Scientist: The target is an archaeal protein adenylyltransferase, or possibly one domain of it: MKTKSEVLKILETDFQFLRENFHVDKIGLFGSYARQEQSEKSDLDLLINFETTPDFIQLVELEGYLSDLLDIKVEILTSGGIKDRVRPNIMKDMEFVKVKSK

The starting nanobody, numbered sequentially along its chain, is: QVQLVESGGGLVQAGGSLRLSCAASGFTIGSYLTYWYRQAPGKEREWVAAITKKKGIIRYADSVKGRFTISRDNAKNTVYLQMNSLKPEDTAVYYCNVFIDDPDVGPTHYWGQGTQVTVSA

Predicted starting complex, target first:
């Protein structure tokens, strides 16, 4: 079972690939992994912003790619899919992946 | 201990085919994400193809879709890049890369030494 810090480090290290190939702009970790309350069966909840709006197929492919990268079932939430009023609790636990410039 | 050795490069006429191999030692290649990159003279290294570990999800750069095929043979601990309908702009040094969450140094990309592909008109 991976920790919050391990997940963030893996995403950080692969971020350039994610940006170039999936147009990822920003990744936030929330939910049980962000609170360090995860179990072996917990999904990894990621909020992902994109430079270019993905279609459904691209989202399914990204979810599969990240699930293999992290060896955890990944569930992606996009910011366009959240009503501001309904999801305030998502943001309070959020921890963003640090972005490195090359 | 992690080693990647690319092979199968060479000189080929446009429209021809080559199959590159990336033989891994010191680790099991099917347990990690594997990438092919290439670098043409005077240009930045660019991604070509990727294959993920257990789900086997495959991605290609737009410039090679329909012409290149990545595959993995776990029994031989080897990843392949089948390159068909080759064009002069495919001329580059091709590198194999694996992404390993190394217990000593953390998540790291490991590179092979590369194999030259030259496509003549």
């Amino acid at each position: 079972m991976k920790t919050k810090s391990e997940v963030l480090k893996i995403l950080e290290t692969d971020f350039q690939f994610l940006r170039e190939n999936f147009h990822v702009d920003k990744i936030g970790l929330f939910g049980s992994y962000a609170r360090q309350e995860q179990s072996e069966k917990s999904d990894l909840d990621l909020l992902i912003n994109f430079e270019t709006t993905p279609d459904f197929i691209q989202l399914v492919e990204l979810e599969g790619y990240l699930s293999d990268l992290l060896d955890i079932k990944v569930e992606i939430l996009t910011s366009g899919g959240i009503k501001d009023r309904v999801r305030p609790n998502i943001m309070k636990d959020m921890e963003f992946v640090k972005v490195k410039s090359k | 201990q992690v080693q990647l050795v690319e092979s199968g490069g060479g000189l080929v006429q446009a429209g021809g085919s080559l199959r590159l191999s990336c033989a891994a030692s010191g680790f099991t290649i099917g347990s990690y994400l594997t990438y092919w990159y290439r670098q043409a003279p005077g240009k930045e290294r660019e991604w070509v193809a990727a294959i993920t570990k257990k789900k086997g999800i495959i991605r290609y750069a737009d410039s090679v879709k329909g012409r290149f095929t990545i595959s993995r043979d776990n029994a031989k601990n080897t990843v392949y890049l089948q390159m068909n309908s080759l064009k002069p702009e495919d001329t580059a040094v091709y590198y194999c890369n694996v992404f390993i969450d190394d217990p000593d140094v953390g998540p790291t990309h490991y590179w092979g030494q590369g194999t030259q592909v030259t496509v003549s008109a």

Colleague: Every structure and effect here is predicted, and none comes from measurement.

Scientist: Is binding enhanced by the nanobody mutant with Lys53→Thr and Ile57→Asn in CDR2 and Phe99→Ile in CDR3?

Colleague: No, predicted binding is diminished. Originally, Lys53 hydrogen-bonds to the backbone of target Asp68, Ile57 rests on target Gly64, and Phe99 covers target Ile10, Thr13, Asp14 and Leu69. The mutant has no reliable pose. Reduced hydrophobic contact may matter, but no single mutation can be blamed.

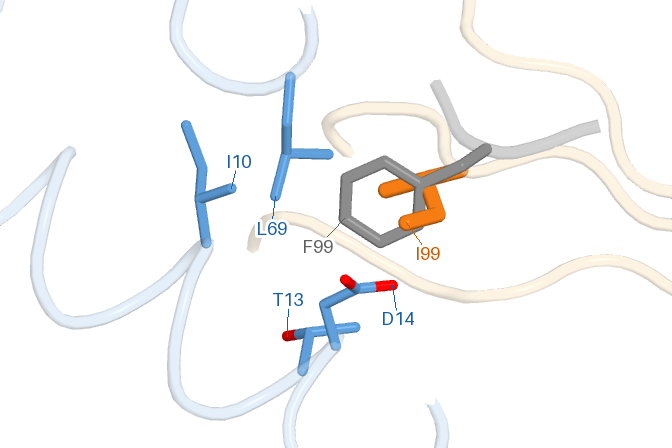
Phe99→Ile beside target Ile10, Thr13, Asp14 and Leu69, with the old side chain gray, the new one orange and target residues blue. Only one of the repeated predictions is pictured each time, with dashes for its possible hydrogen bonds; the discussion ignores those that don't recur across predictions.

Scientist: Does Tyr35→Leu, in CDR1, reduce the starting design's affinity?

Colleague: Yes, predicted affinity decreases. Tyr35 hydrogen-bonds to target Asp14 and Tyr65 and leans against target Phe17. Leucine cannot make those bonds, which may be why the mutant finds no convincing position.

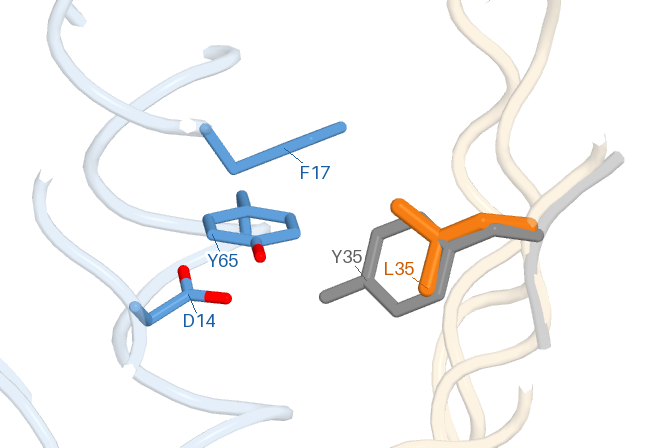
Tyr35→Leu with target Asp14, Phe17 and Tyr65.

Scientist: Does Ile57→Tyr tend to improve or spoil binding?

Colleague: It tends to spoil it in the predictions, so the starting design remains the current lead. Ile57 lies against Gly64 on a target helix, where a large ring may fit poorly, though the mutant's placement is too uncertain to tell.

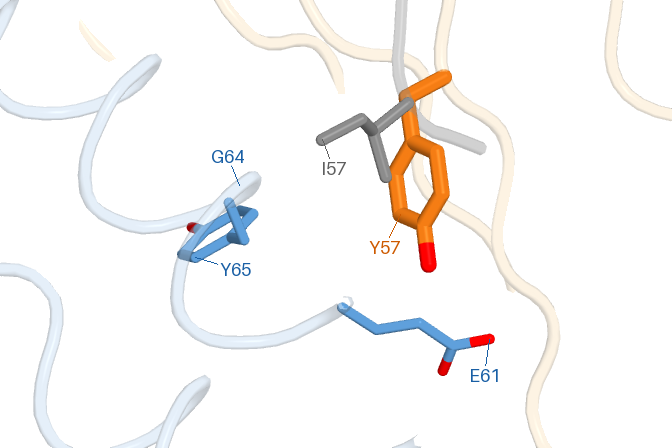
Ile57→Tyr with target Glu61, Gly64 and Tyr65.

Scientist: Is binding enhanced by combining Leu33→Asn in CDR1 with Ala50→Phe and Lys55→Arg in CDR2?

Colleague: Yes, predicted binding is greatly enhanced, and this becomes the current lead. Where Ala50 reaches only target Phe17, Phe50 meets target Phe17, Phe22 and Tyr65, plausibly filling space among their rings. Arg55 keeps lysine's packing and backbone hydrogen bond with target Asp68 and adds target Gly64. Asn33 largely gives up leucine's contact with target Tyr65 and Leu69. Meanwhile, binder Tyr35 settles against target Tyr65 and loses its bond to target Asp14. The three mutations' contributions cannot be separated.

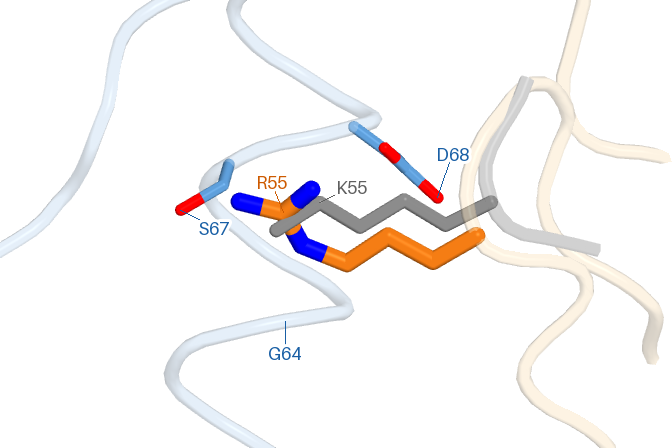
Lys55→Arg with target Gly64, Ser67 and Asp68.

Scientist: Does Phe50→Trp reduce the current lead's affinity?

Colleague: Yes, computed affinity decreases. Tryptophan keeps the same aromatic partners and even adds packing and a hydrogen bond with target Asn21, so the contacts don't explain the loss. Its bulk may be awkward here.

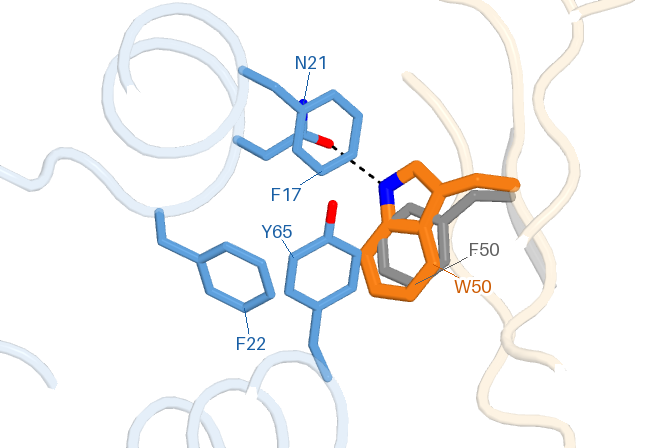
Phe50→Trp with target Phe17, Asn21, Phe22 and Tyr65.

Scientist: Do Phe50→Met, Arg55→Asn and Arg59→His, all in CDR2, together improve or spoil binding?

Colleague: They are predicted to spoil it badly, leaving no dependable pose. In the current lead, Arg59 forms a salt bridge with target Glu61, bonds to the backbone of target Asn21 and touches target Phe22. Shorter, mostly neutral histidine would struggle to do that, but the contacts of binder Phe50 and Arg55 are also at stake.

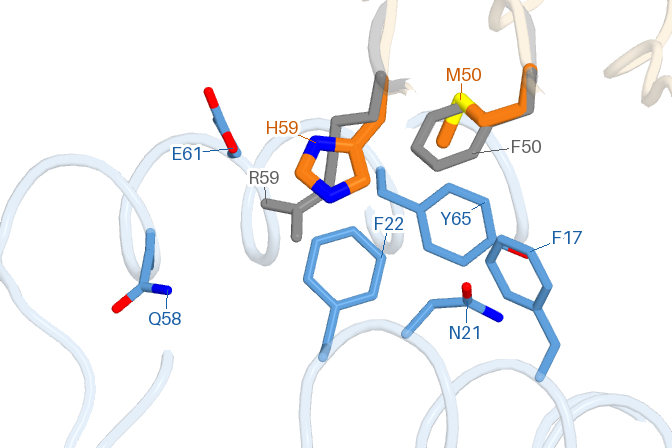
Arg59→His and Phe50→Met with target Phe17, Asn21, Phe22, Glu61 and Tyr65.

Scientist: Is binding enhanced by Tyr35→Trp together with the CDR2 mutations Thr52→Trp and Lys54→Leu?

Colleague: No, modelled binding is sharply diminished. Tyr35 hydrogen-bonds to target Tyr65, while Thr52 and the backbone of Lys54 bond to target Asp68. Two tryptophans could crowd this helix, although without a trustworthy pose the cause stays open.

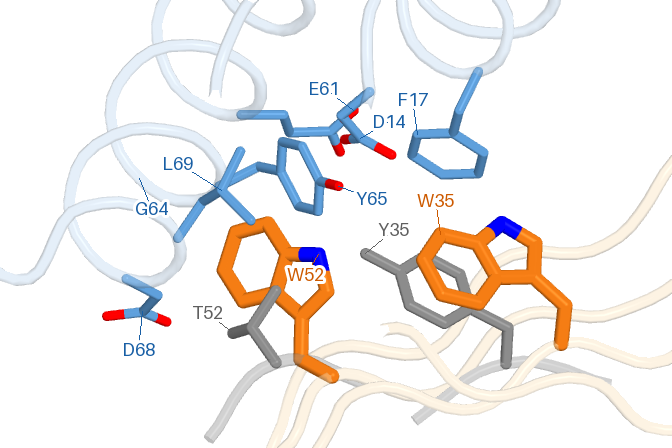
Thr52→Trp and Tyr35→Trp with target residues including Phe17, Tyr65 and Asp68.

Scientist: Does Tyr35→Leu reduce affinity when made in the current lead?

Colleague: Yes, predicted affinity falls steeply. Leucine still touches target Phe17 but loses both packing and the hydrogen bond with target Tyr65. New contacts from binder Phe50 and Arg59 to target Asn21 apparently don't compensate. Both backgrounds suggest that tyrosine's reach or hydroxyl matters.

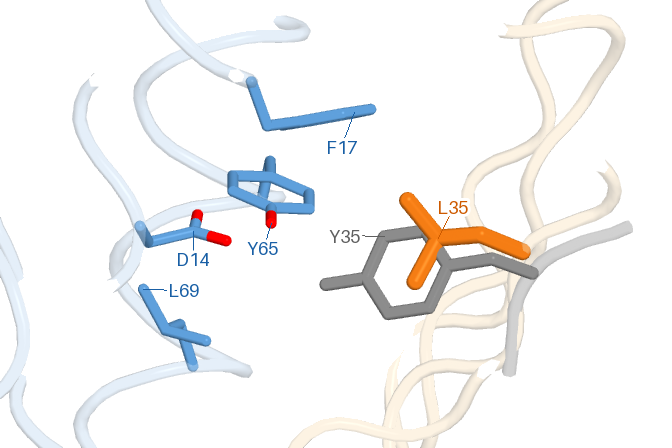
Tyr35→Leu with target Asp14, Phe17, Tyr65 and Leu69.

Scientist: Tell me whether Gly56→Tyr, in CDR2, tends to improve or spoil binding.

Colleague: It tends to improve predicted binding, and it joins the current lead. Either residue only grazes target Asp68, so the effect may be indirect, through the loop's shape. Binder Arg55 gains contact with target Ser67 and binder Ile57 with target Glu61, while binder Lys53 loses its bond to the backbone of target Asp68.

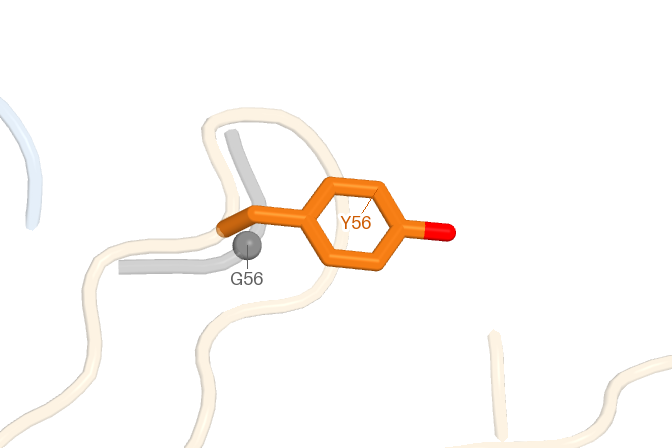
Gly56→Tyr, with no target residue close enough to draw.

Scientist: Is binding enhanced by the CDR3 mutant His109→Asp?

Colleague: No, predicted binding is greatly diminished. His109 only brushes target Asp14. Aspartate forms a salt bridge with target Lys9, but the nanobody sits differently, so that charge pair may come at the expense of a better overall fit.

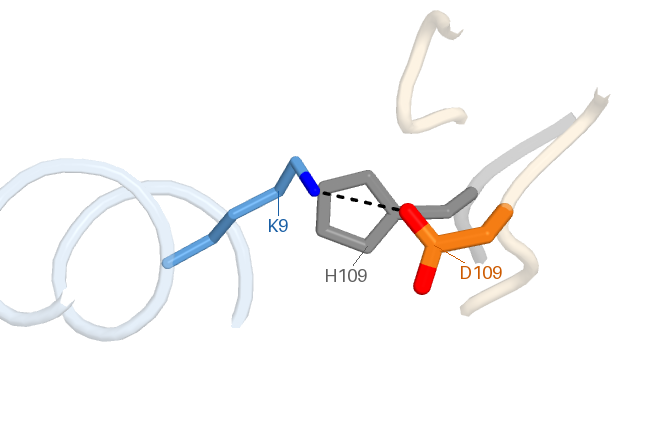
His109→Asp with target Lys9, the old binder laid onto the new pose.

Scientist: Does Val105→Ile, also in CDR3, reduce affinity?

Colleague: No, computed affinity seems steady, and valine stays. Neither side chain makes lasting contact with the target. Binder Arg59 loses its packing against target Glu61, at no evident cost.

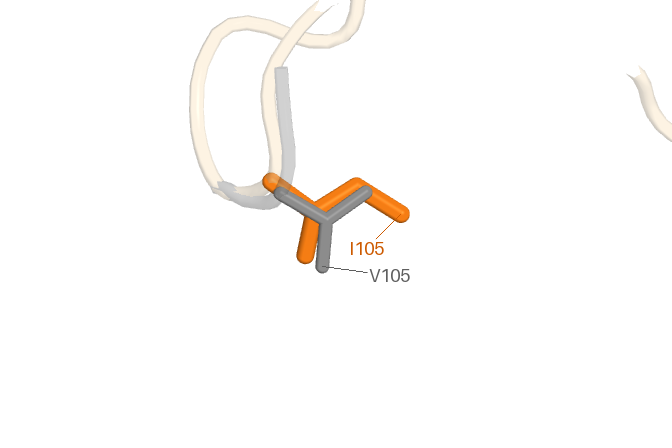
Val105→Ile, with no target residue near enough to show.

Scientist: Does Lys53→Gly tend to improve or spoil binding?

Colleague: It is predicted to improve it, and the current lead takes it on. Lys53 lies against target Asp68 and forms a salt bridge with target Asp71. Glycine exchanges these for a backbone hydrogen bond to that same Asp68. Its flexibility may let the loop turn its backbone toward the acid.

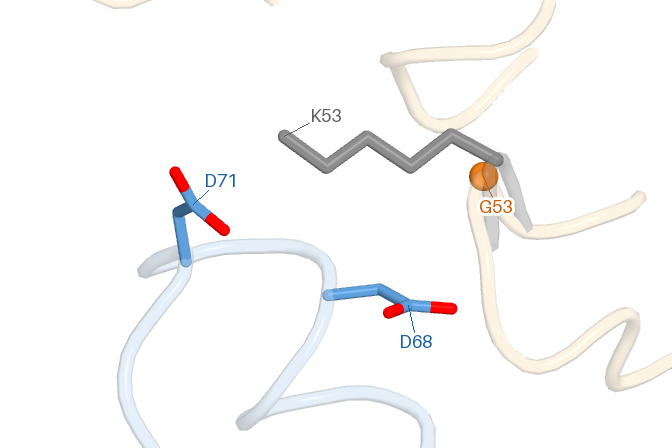
Lys53→Gly with target Asp68 and Asp71.

Scientist: Is binding enhanced by Asn33→Phe and Phe50→Ala with Asp102→Ser in CDR3?

Colleague: No, expected binding is severely diminished, and no credible pose emerges. Asn33 scarcely meets the target and Asp102 has no consistent contact, whereas Phe50 sits among target Phe17, Phe22 and Tyr65. Emptying that space is a plausible cause, but so is new bulk at binder position 33.

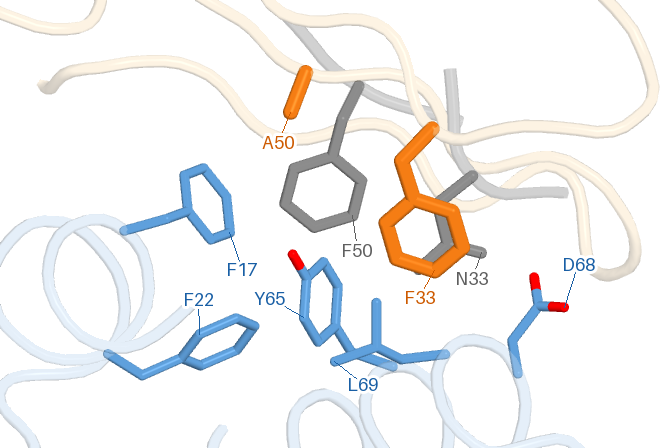
Asn33→Phe and Phe50→Ala with target Phe17, Phe22, Tyr65, Asp68 and Leu69.

Scientist: Does Arg59→Phe reduce affinity?

Colleague: Yes, predicted affinity drops sharply. Phenylalanine still touches target Glu61 but loses the salt bridge, the bond to the backbone of target Asn21 and the contact with target Phe22. This site seems to need arginine's charge and hydrogen-bond donors.

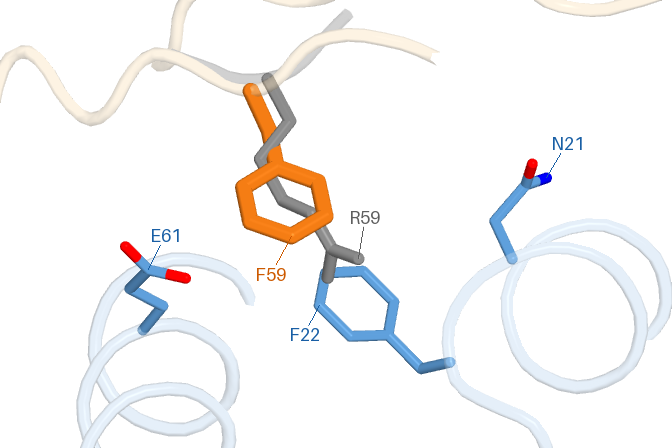
Arg59→Phe with target Asn21, Phe22 and Glu61.

Scientist: Would Pro107→Tyr, in CDR3, improve or spoil binding?

Colleague: It tends to spoil modelled binding. Proline nestles against target Lys9, Ile10 and Thr13, while tyrosine meets target Lys2 and Ile10. Binder Asp101 loses contact with target Ile10, though binder His109 gains a hydrogen bond to target Asp14. Compact, rigid proline probably suits this helix better.

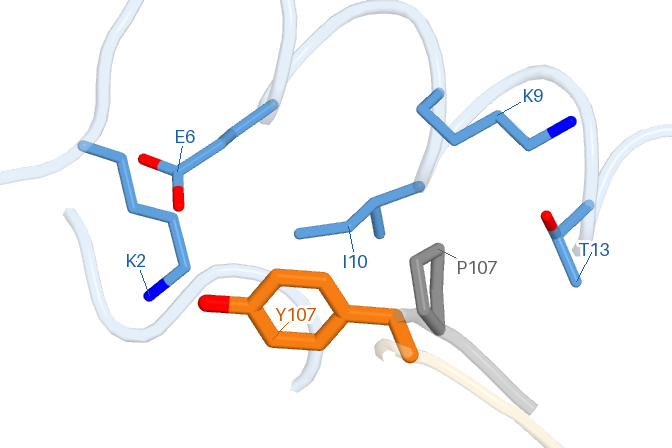
Pro107→Tyr with target Lys2, Glu6, Lys9, Ile10 and Thr13.

Scientist: Does Phe50→Leu reduce affinity?

Colleague: No, predicted affinity seems steady, and phenylalanine stays. Leucine keeps contact with target Tyr65 but not target Phe17 or Phe22. An aromatic ring thus appears unnecessary, and a hydrophobic side chain of suitable size may suffice.

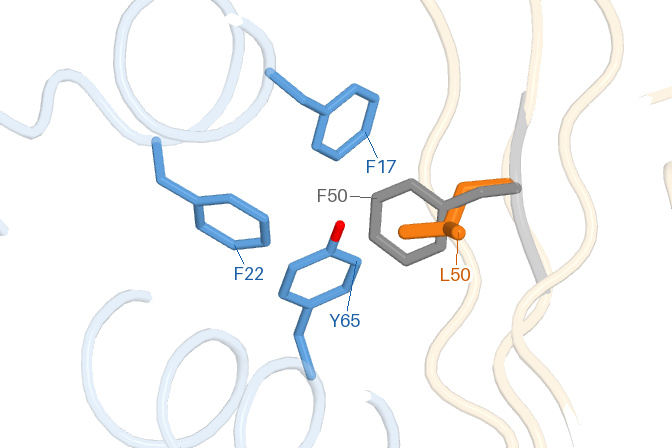
Phe50→Leu with target Phe17, Phe22 and Tyr65.

Scientist: Which design is best overall?

Colleague: The one carrying Leu33→Asn, Ala50→Phe, Lys53→Gly, Lys55→Arg and Gly56→Tyr, which has a confidently modelled interface and is predicted to bind far better than the start: QVQLVESGGGLVQAGGSLRLSCAASGFTIGSYNTYWYRQAPGKEREWVAFITGKRYIIRYADSVKGRFTISRDNAKNTVYLQMNSLKPEDTAVYYCNVFIDDPDVGPTHYWGQGTQVTVSA

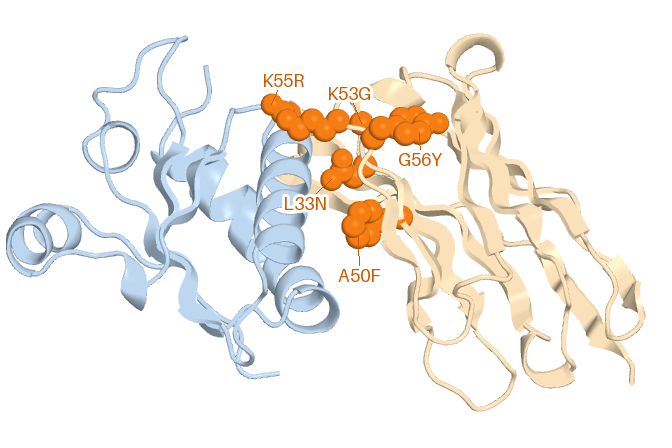
The whole final complex, with the target pale blue, the binder pale orange and side chains that differ from the start as orange spheres.

Scientist: What does this target want from a binder?

Colleague: The predictions favor covering the target's aromatic patch of Phe17, Phe22 and Tyr65. On the binder, that means tyrosine at 35 and phenylalanine or leucine at 50, with framework Trp47 alongside. They also favor binder Arg59, pairing with target Glu61 and the backbone of target Asn21.

Around target Asp68, they favor a loop rich in hydrogen bonds, from binder Thr52 and the backbones of Gly53, Lys54 and Arg55, with Tyr56 perhaps helping indirectly. Binder Ile57 rests on target Glu61 and Gly64, while binder Phe99 and Pro107 supply nonpolar cover for target Ile10 and Thr13, though Phe99 is never changed alone.

In the binder, the predictions argue against leucine at 35, tryptophan at 50, tyrosine at 57 or 107, phenylalanine at 59 and aspartate at 109. Several of these add a hydrogen bond or salt bridge and still fare worse, so a new contact seems worthwhile only if the surrounding fit survives.